A proline on a helix of the target, a stress-response A/B barrel domain-containing protein, lay at the center of this site, its nonpolar ring surrounded by the heavy-chain loops of an antibody Fv.

Target sequence: MVRHIVSWNFKPELTEQQRKELAAQVVEQLNALQGQIPGLVHIQAHCPPMDSSNCDLVLYSEVSCPEDLPAYQNHPAHQAVLPLIKENFCDRRCCDF

Starting Fv: VH: QVQLQQSGTELMRPGASVKISCKAFGYSFNKAVTNWMKQRPGQGLDWIGYILAFNGIATNNRKFKGKATLTVDRSSSTAYMELSSLTSEDSAVYYCARLNDKSLSLDYWGQGTLVTVSA VL: DIVLTQSPTYLAVSLGQRATISCRASESVSDRYYSYLHWYQQKPGQPPKLLIYRASNLESGIPARFSGSGSRTDFTLTINPVETDDVATYYCQQTHGRHFTFGSGTKLEIK

Computed backbone of the complex, before any changes:
Amino acid sequence: MVRHIVSWNFKPELTEQQRKELAAQVVEQLNALQGQIPGLVHIQAHCPPMDSSNCDLVLYSEVSCPEDLPAYQNHPAHQAVLPLIKENFCDRRCCDF
Amino acid sequence: QVQLQQSGTELMRPGASVKISCKAFGYSFNKAVTNWMKQRPGQGLDWIGYILAFNGIATNNRKFKGKATLTVDRSSSTAYMELSSLTSEDSAVYYCARLNDKSLSLDYWGQGTLVTVSA
Amino acid sequence: DIVLTQSPTYLAVSLGQRATISCRASESVSDRYYSYLHWYQQKPGQPPKLLIYRASNLESGIPARFSGSGSRTDFTLTINPVETDDVATYYCQQTHGRHFTFGSGTKLEIK
């Protein structure tokens, strides 16, 4: 089991209204990947996470084995969400364990 | 028994639109990714795009933005591609194909649909 | 987009000999574990047929005389021995990342 955790911040030019709309949209699209990609055991997004956090978006995911991580990332279902993230978020940090 | 069955030959005039279909058999279409390709006579394969059946989101080759629109009907296990504002450059055989979820190869292809746009 | 360059464009091979087709990618199509480079055979009037997936894996039902090798940017399809049934056009394809691409094709003939 590999645990893949990624965090981002909103791009600074986004308004509060844009942030609210994006939060709902990105969480919905990321959570919808549950059950759609071979080897993806669990996926859960939060935007925002708890207010003790220093990031705006967190993705927690679990994949069955190490080779399933790049396979999940390369899968069209995952790739289809990336434009929404790349256009609106920055400061990506990643931790795998 | 996996099969993709495409709609038949289309004879079209310039400026018209055409919608071709790709019906899936023998696999879970609603979890699948369907790809579309163009092949002009005597030429290679152009990737048009793919569509995710579970949520209807498409990703298109930039070359075909505004030309090809990909949709799905989950209840009939059918993918569609609509070509707009047809010109002679759109005369080609069009293929649909299933993406294998594990290998990410195109393991099953439809028989092809010939579109001819008369001058 | 990742450009796939196939060579040669045309290949004439005697029956029973080895055919070698090259596909070079403009950037890596591999991660640490897999290469997302596939090979297809297409005969006139037919859709393409998958031969090799992920660089070196033989698709079910394809004869063992077809093989693939390579990683990252340089890939090879080998047909050995070449038979009359192998007269076709061969395409490489990458599915690494968001946009897929095909090579321009290699036409194999028997001389």

All structures and outcomes here are computed predictions, and none has been checked by experiment. Binder residues are marked HC (heavy chain) or LC (light chain), while target residues, such as that proline, P76, have no prefix. Numbering is sequential along each chain.

## Step 1

HC F54K/L104S and LC T95N/R98S came first. HC F54 had rested against A32, Q36 and A77, HC L104 against N74 and H75, and LC R98 against Q79 and P83, while LC T95 had no lasting contact. Together the substitutions likely disfavored complex formation.

LC N95 gained a backbone hydrogen bond to N74, but HC K54 kept only Q36, HC S104 disengaged and LC S98 lost P83. The lost packing probably outweighed the new bond.

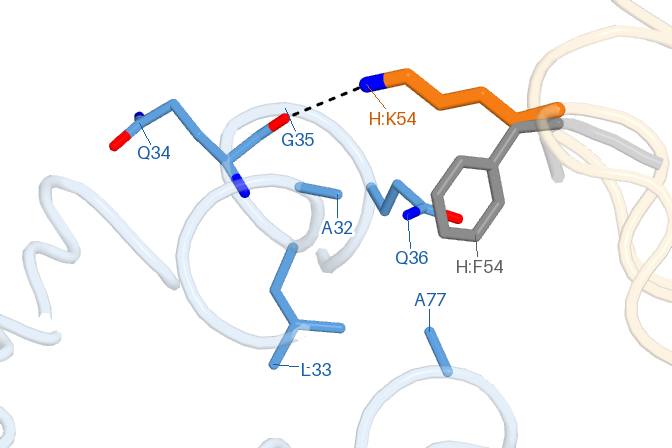
HC F54K near A32, Q36 and A77, with the old side chain gray, the new one orange and target residues blue. Dashes in these pictures mark polar contacts in a single prediction; some don't hold up in repeat predictions, and the text doesn't count them.

## Step 2

HC I57L and LC R98K replaced an isoleucine that grazed Q29 and A80 and the arginine lying across Q79 and P83. For this variant, predicted affinity declined.

Neither new residue held a steady contact. Lysine preserves the charge, so arginine's longer reach may have mattered more.

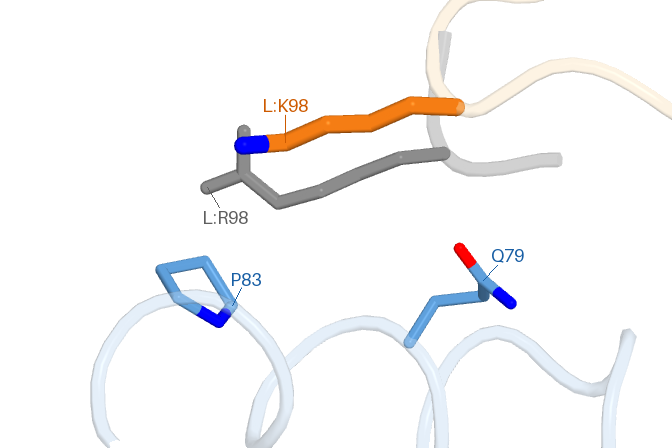
LC R98K beside Q79 and P83.

## Step 3

HC Y50E/I57N and LC Y33K/R98N altered the same two positions and two tyrosines: HC Y50 on P76, and LC Y33 across P66, E67 and P70. According to the model, this likely diminished binding greatly.

The complex could not be modelled reliably. Aromatic rings stack well on prolines, so losing both was a plausible cause.

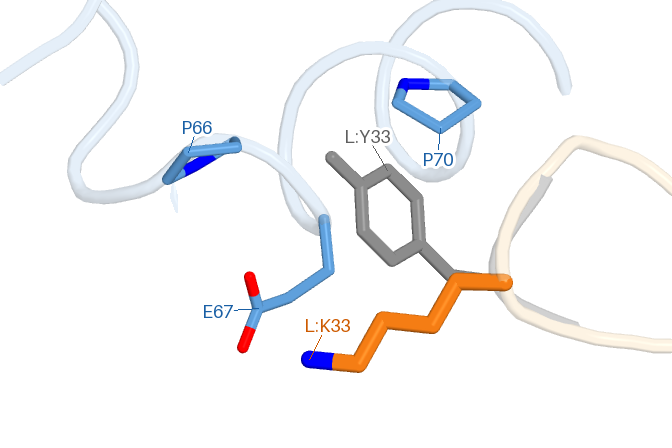
LC Y33K, overlaid on the earlier pose, near P66, E67 and P70.

## Step 4

HC L104N and LC F100W changed the leucine against N74 and H75 and a phenylalanine that only brushed P76. The variant gained predicted affinity and became the running best.

LC W100 settled against P76, whereas HC N104 merely grazed N74 and LC R98 lost its backbone hydrogen bond to Q79. The larger ring probably covered the proline better, although neither substitution was tried alone.

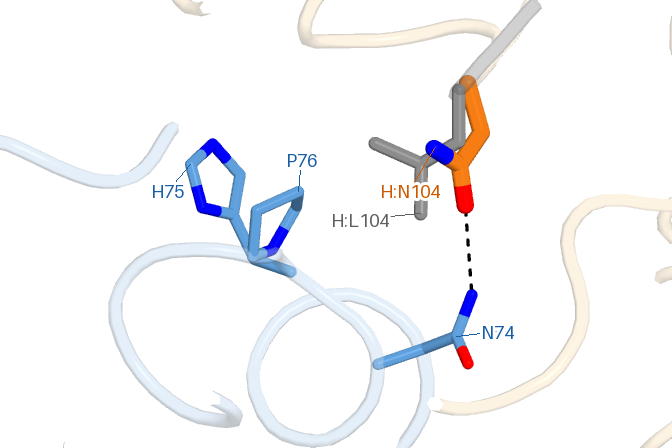
HC L104N beside N74, H75 and P76.

## Step 5

Next came HC Y50R/L52A and LC Y34W/Y36W. Both HC residues had touched P76, with HC L52 also reaching A77, while LC Y34 met E67 and LC Y36 met N74. If tested, this variant should come out about level with the running best, and it was not kept.

HC R50 stayed on P76, but HC A52 lost contact. LC W34 hydrogen-bonded to the E67 backbone, LC W36 added A71, and bonds to N74 and Q79 appeared elsewhere. Gains and losses may have cancelled.

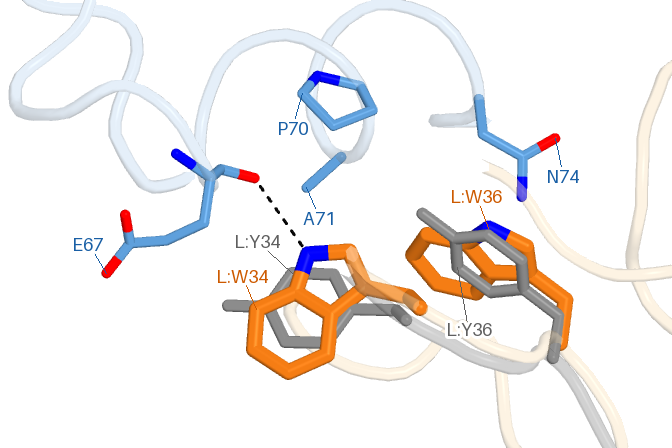
LC Y34W/Y36W near E67, A71 and N74.

## Step 6

HC Y50L/F54N/N104L and LC Y36F changed the tyrosines on P76 and N74, removed the ring spanning A32, Q36 and A77, and restored leucine beside N74. With these introduced, the modelled complex was weaker.

HC N54 hydrogen-bonded to Q36 but left both alanines. The other new residues packed against the target, yet LC T95 and LC G97 lost the backbone bonds to N74 that they made in the running best. Either loss could explain the decline.

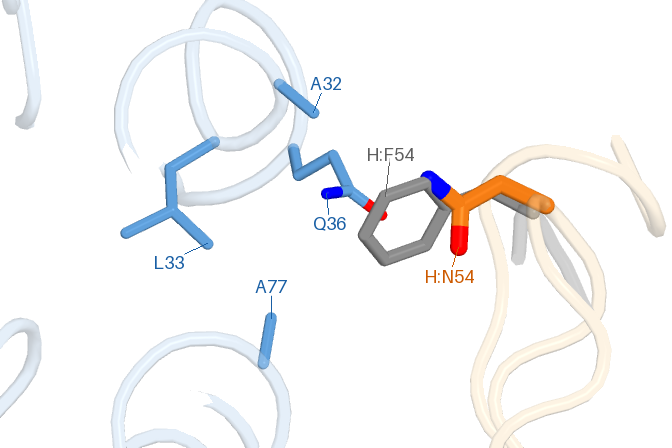
HC F54N near A32, Q36 and A77.

## Step 7

HC K31R/L52Y replaced a lysine skimming G35 and Q36 and the leucine on P76 and A77. The pair likely disfavored complex formation strongly.

No dependable structure emerged to explain why, though tyrosine may have been too bulky so close to the helix.

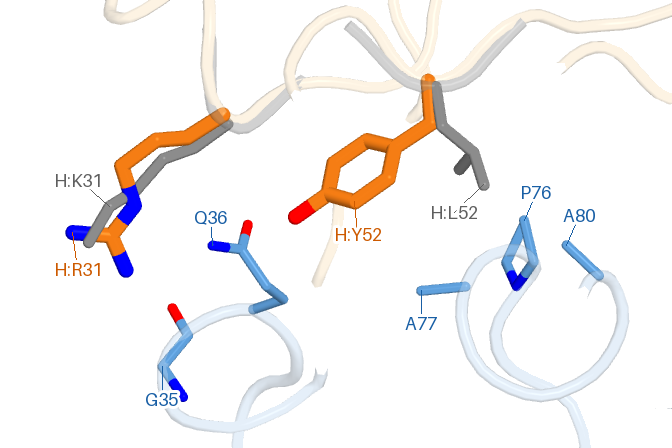
HC K31R/L52Y, overlaid on the earlier pose, near G35, Q36, P76 and A77.

## Step 8

HC Y50F/F54M changed the rings on P76 and on A32, Q36 and A77, while LC D31G/Y33K changed residues that together covered P66, E67 and P70. Predicted affinity declined sharply.

The binder's placement was uncertain. Removing aromatic rings from two separate patches probably cost more than removing the HC Y50 hydroxyl.

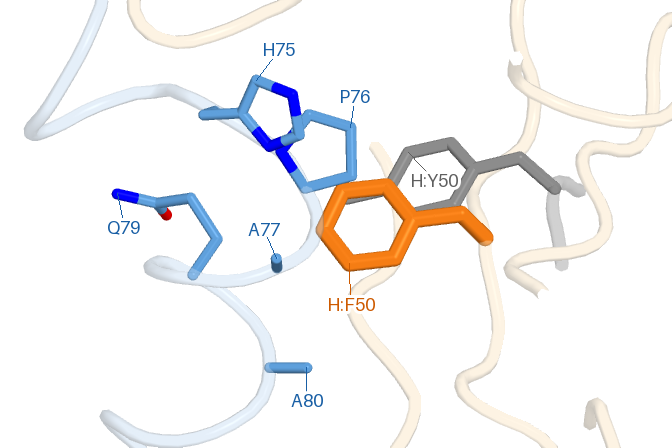
HC Y50F beside P76, A77 and Q79.

## Step 9

HC F54S/I57V/D101Y was combined with LC T95I. HC F54 had covered A32, Q36 and A77, and HC I57 had grazed A80. HC D101 lay on P38 and hydrogen-bonded to H75, and the LC T95 backbone bonded to N74. The model indicated that binding was likely much diminished.

The new contacts could not be assigned. Losing both the phenyl ring and the polar link to H75 may have been responsible.

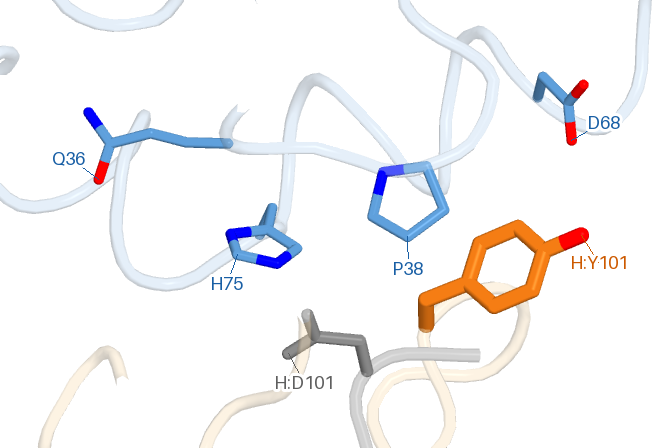
HC D101Y near Q36, P38 and H75.

## Step 10

HC Y50R/F54Q/L99F and LC G97D replaced two residues on P76 (HC Y50 and HC L99), the ring over A32, Q36 and A77, and a glycine bonded to N74. The variant lost a great deal of predicted affinity.

P76 stayed covered, but HC Q54 reached only Q36, LC D97 left N74 and HC K102 left P38. HC Y50R had been tolerated in step 5, which suggests that the other substitutions mattered more.

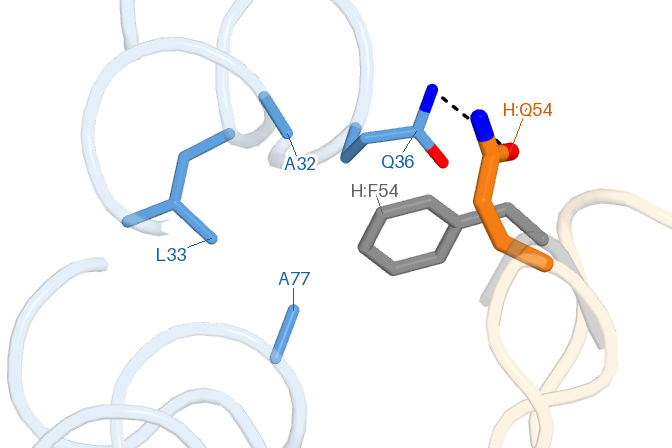
HC F54Q near A32, Q36 and A77.

## Step 11

HC V33I/L52V/I57L/D101N changed, in order, the valine on P76, the leucine on P76 and A77, the isoleucine grazing A80 and the aspartate against P38 and H75. If tested, the variant should come out ahead of the running best, and all four substitutions were carried forward.

HC I33 spanned P76 and A77, HC V52 kept A77, and HC L57 reached A80 and V81. HC N101 hydrogen-bonded to the Q36 backbone and used both its side chain and backbone to bond with H75. HC Y50 also gained a bond to the P76 backbone. A closer nonpolar fit and richer hydrogen bonding probably both contributed.

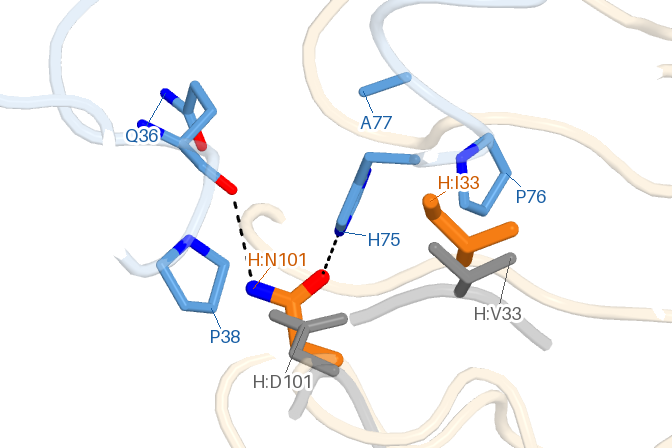
HC V33I/D101N with Q36, P38, H75, P76 and A77.

## Step 12

HC S103D came with LC T95S/H96Y/H99F. LC T95 had bonded to N74 through its backbone, LC H96 had brushed N74, and the other two had no regular partner. With these introduced, the complex was predicted to be tighter, making this the running best.

The substituted positions made the same contacts as before. HC N104 now met P76, while LC R98 traded its packing and side-chain bond at Q79 for a bond from its own backbone. These shifts did not clearly explain the gain.

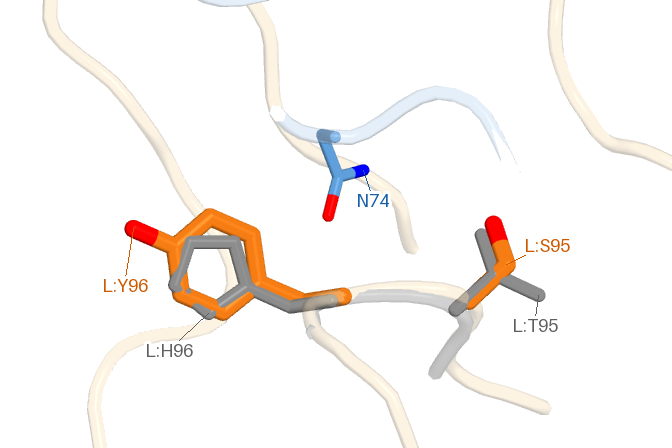
LC T95S/H96Y beside N74.

## Step 13

HC N101G and LC Y34W/S95H/R98S replaced the asparagine linking Q36, P38 and H75, the tyrosine on E67, the serine bonded to N74 and the arginine at Q79 and P83. The set likely disfavored complex formation by a wide margin.

HC G101 only skimmed P38, LC S98 lost P83 and HC N104 left P76. LC H95 kept the N74 bond, and LC W34 again bonded to the E67 backbone. Losing the asparagine's hydrogen bonds was probably a major cost.

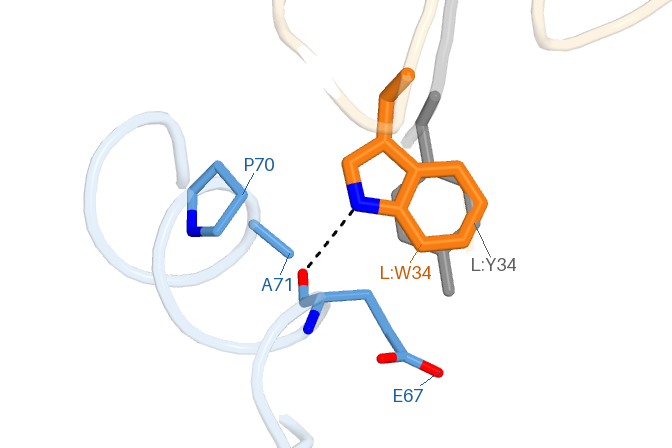
LC Y34W near E67, P70 and A71.

## Step 14

HC F54Y and LC Y36M added a hydroxyl to the ring on A32, Q36 and A77 and replaced the tyrosine on N74. Computed affinity declined steeply.

Both HC Y54 and HC V52 lost A77, and LC M36 found no stable partner. The hydroxyl may have displaced the loop, or methionine may have been a poor stand-in for a flat ring against N74.

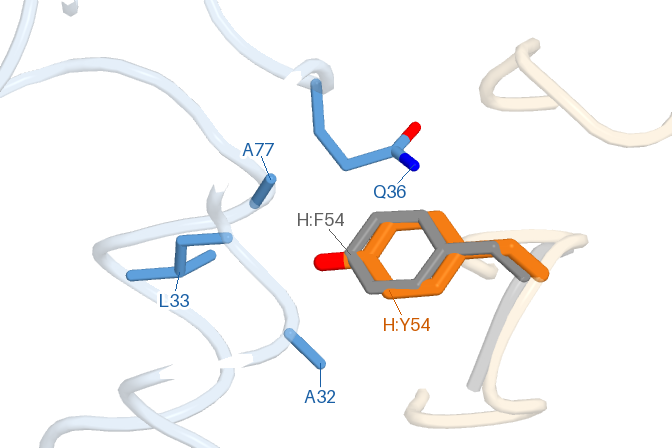
HC F54Y near A32, L33, Q36 and A77.

## Step 15

HC Y50I/V52Y replaced the tyrosine that covered and hydrogen-bonded to P76 and the valine on A77. By the model's account, binding likely fell substantially.

HC I50 touched P76 without the bond. HC Y52 reached A77 and bonded to Q36, but HC I33 and HC F54 lost A77, and HC N104 lost P76. As suspected in step 7, tyrosine here probably crowded its neighbors.

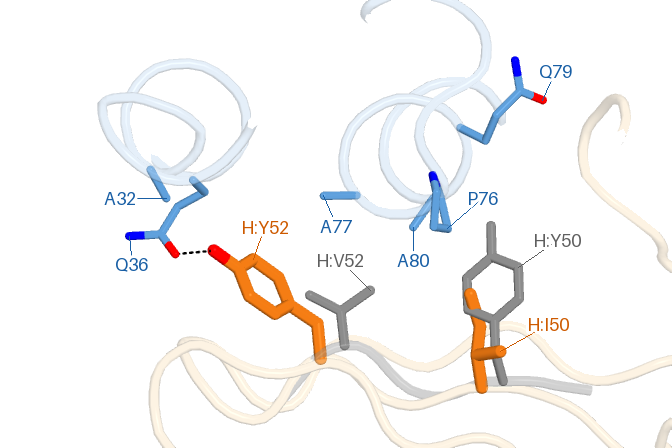
HC Y50I/V52Y near Q36, P76 and A77.

## Step 16

HC L57P/N104H changed residues on A80 and P76, respectively, and LC Y36K/G97S changed two partners of N74. The variant was predicted to lose much of its affinity.

HC P57 kept A80 and HC H104 added H75, but LC K36 scarcely reached N74 and LC S97 let go. Elsewhere, contacts with A32, P66 and P70 were lost as a bond to Q29 appeared. A looser hold on N74 may have let the binder shift.

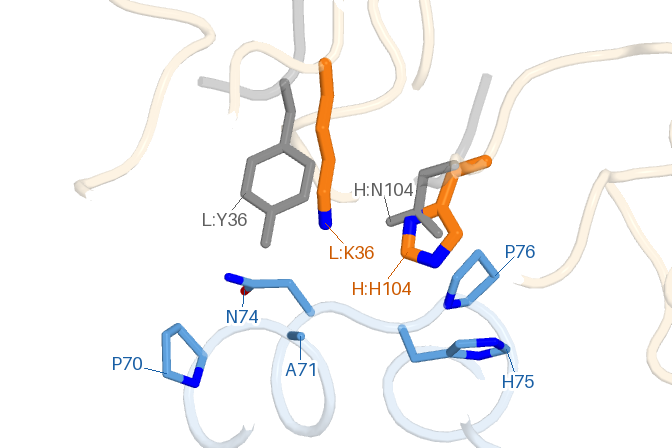
HC N104H and LC Y36K around N74, H75 and P76.

## Step 17

LC Y33D/G97E replaced the ring across P66, E67 and P70 and the glycine bonded to N74. If tested, this pair should come out far behind the running best.

LC E97 kept the backbone bond, but LC D33 lost the whole patch. Aspartate offers prolines little nonpolar surface and may also have been repelled by E67.

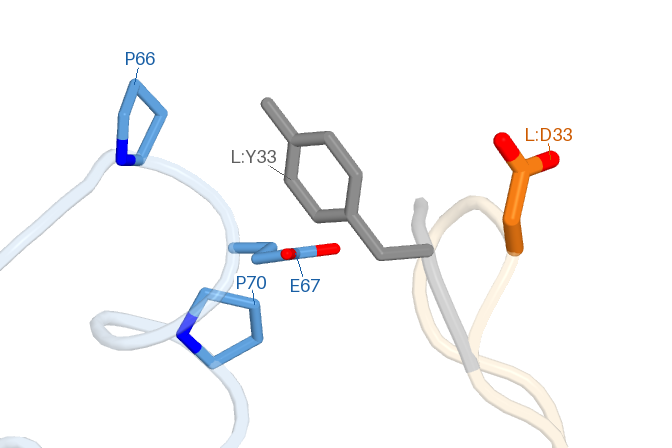
LC Y33D beside P66, E67 and P70.

## Step 18

HC K31M/F54Q/L57I and LC Y33W changed the lysine skimming G35 and Q36, the ring on A32, Q36 and A77, the leucine on A80 and the tyrosine across P66, E67 and P70. With these introduced, the predicted complex was weaker.

LC W33 kept its patch, HC M31 met Q36 and HC I57 added Q29. However, HC Q54 lost both alanines, HC V52 left A77 and HC N104 left P76. Gains at the rim apparently could not offset losses near the center.

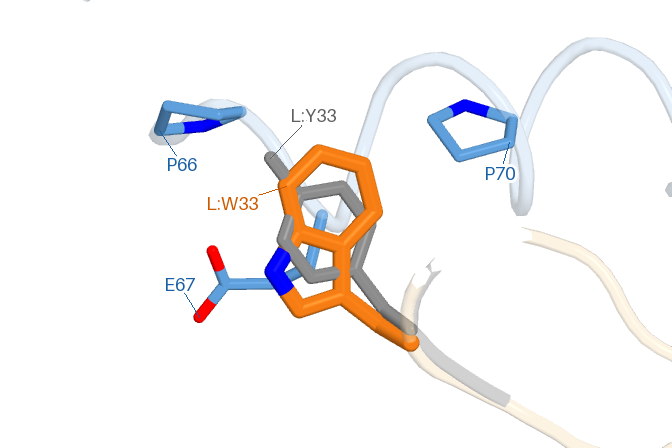
LC Y33W beside P66, E67 and P70.

## What the predictions favor

The overall best design came from step 12 and was predicted to bind far better than the start. It carried HC V33I/L52V/I57L/D101N/S103D/L104N and LC T95S/H96Y/H99F/F100W.

Final Fv: VH: QVQLQQSGTELMRPGASVKISCKAFGYSFNKAITNWMKQRPGQGLDWIGYIVAFNGLATNNRKFKGKATLTVDRSSSTAYMELSSLTSEDSAVYYCARLNNKDNSLDYWGQGTLVTVSA VL: DIVLTQSPTYLAVSLGQRATISCRASESVSDRYYSYLHWYQQKPGQPPKLLIYRASNLESGIPARFSGSGSRTDFTLTINPVETDDVATYYCQQSYGRFWTFGSGTKLEIK

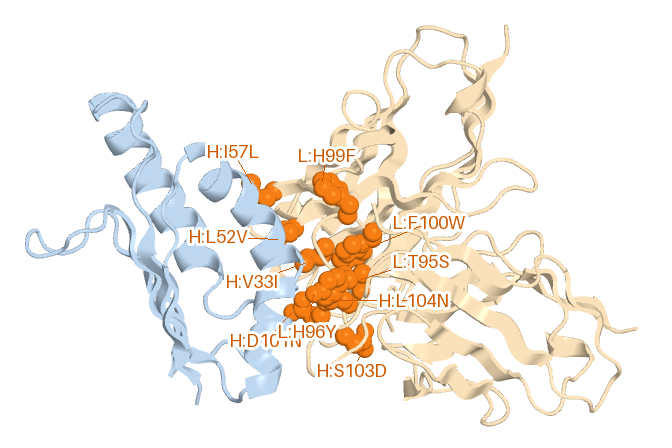
The final complex, with the target pale blue, the binder pale orange and side chains that differ from the start as orange spheres.

Because substitutions always came in groups, preferences at single positions are inferences. The predictions favor enclosing P76 with HC I33, HC Y50, HC L99 and LC W100, with modest aliphatic side chains, HC V52 and HC L57, on A77 and A80. They favor phenylalanine at HC 54 to bridge A32, Q36 and A77, and aromatic rings at LC 33, over P66 and P70, and at LC 36, against N74. Around this core, HC N101 supplies hydrogen bonds to Q36 and H75, the backbones of LC S95 and LC G97 hold N74, and the long LC R98 reaches P83.

The changes to avoid, by the same predictions, are tyrosine at HC 52, more polar or flexible replacements at HC 54, a charge at LC 33, a side chain at LC 97, and anything at HC 101 that gives up the bond to H75.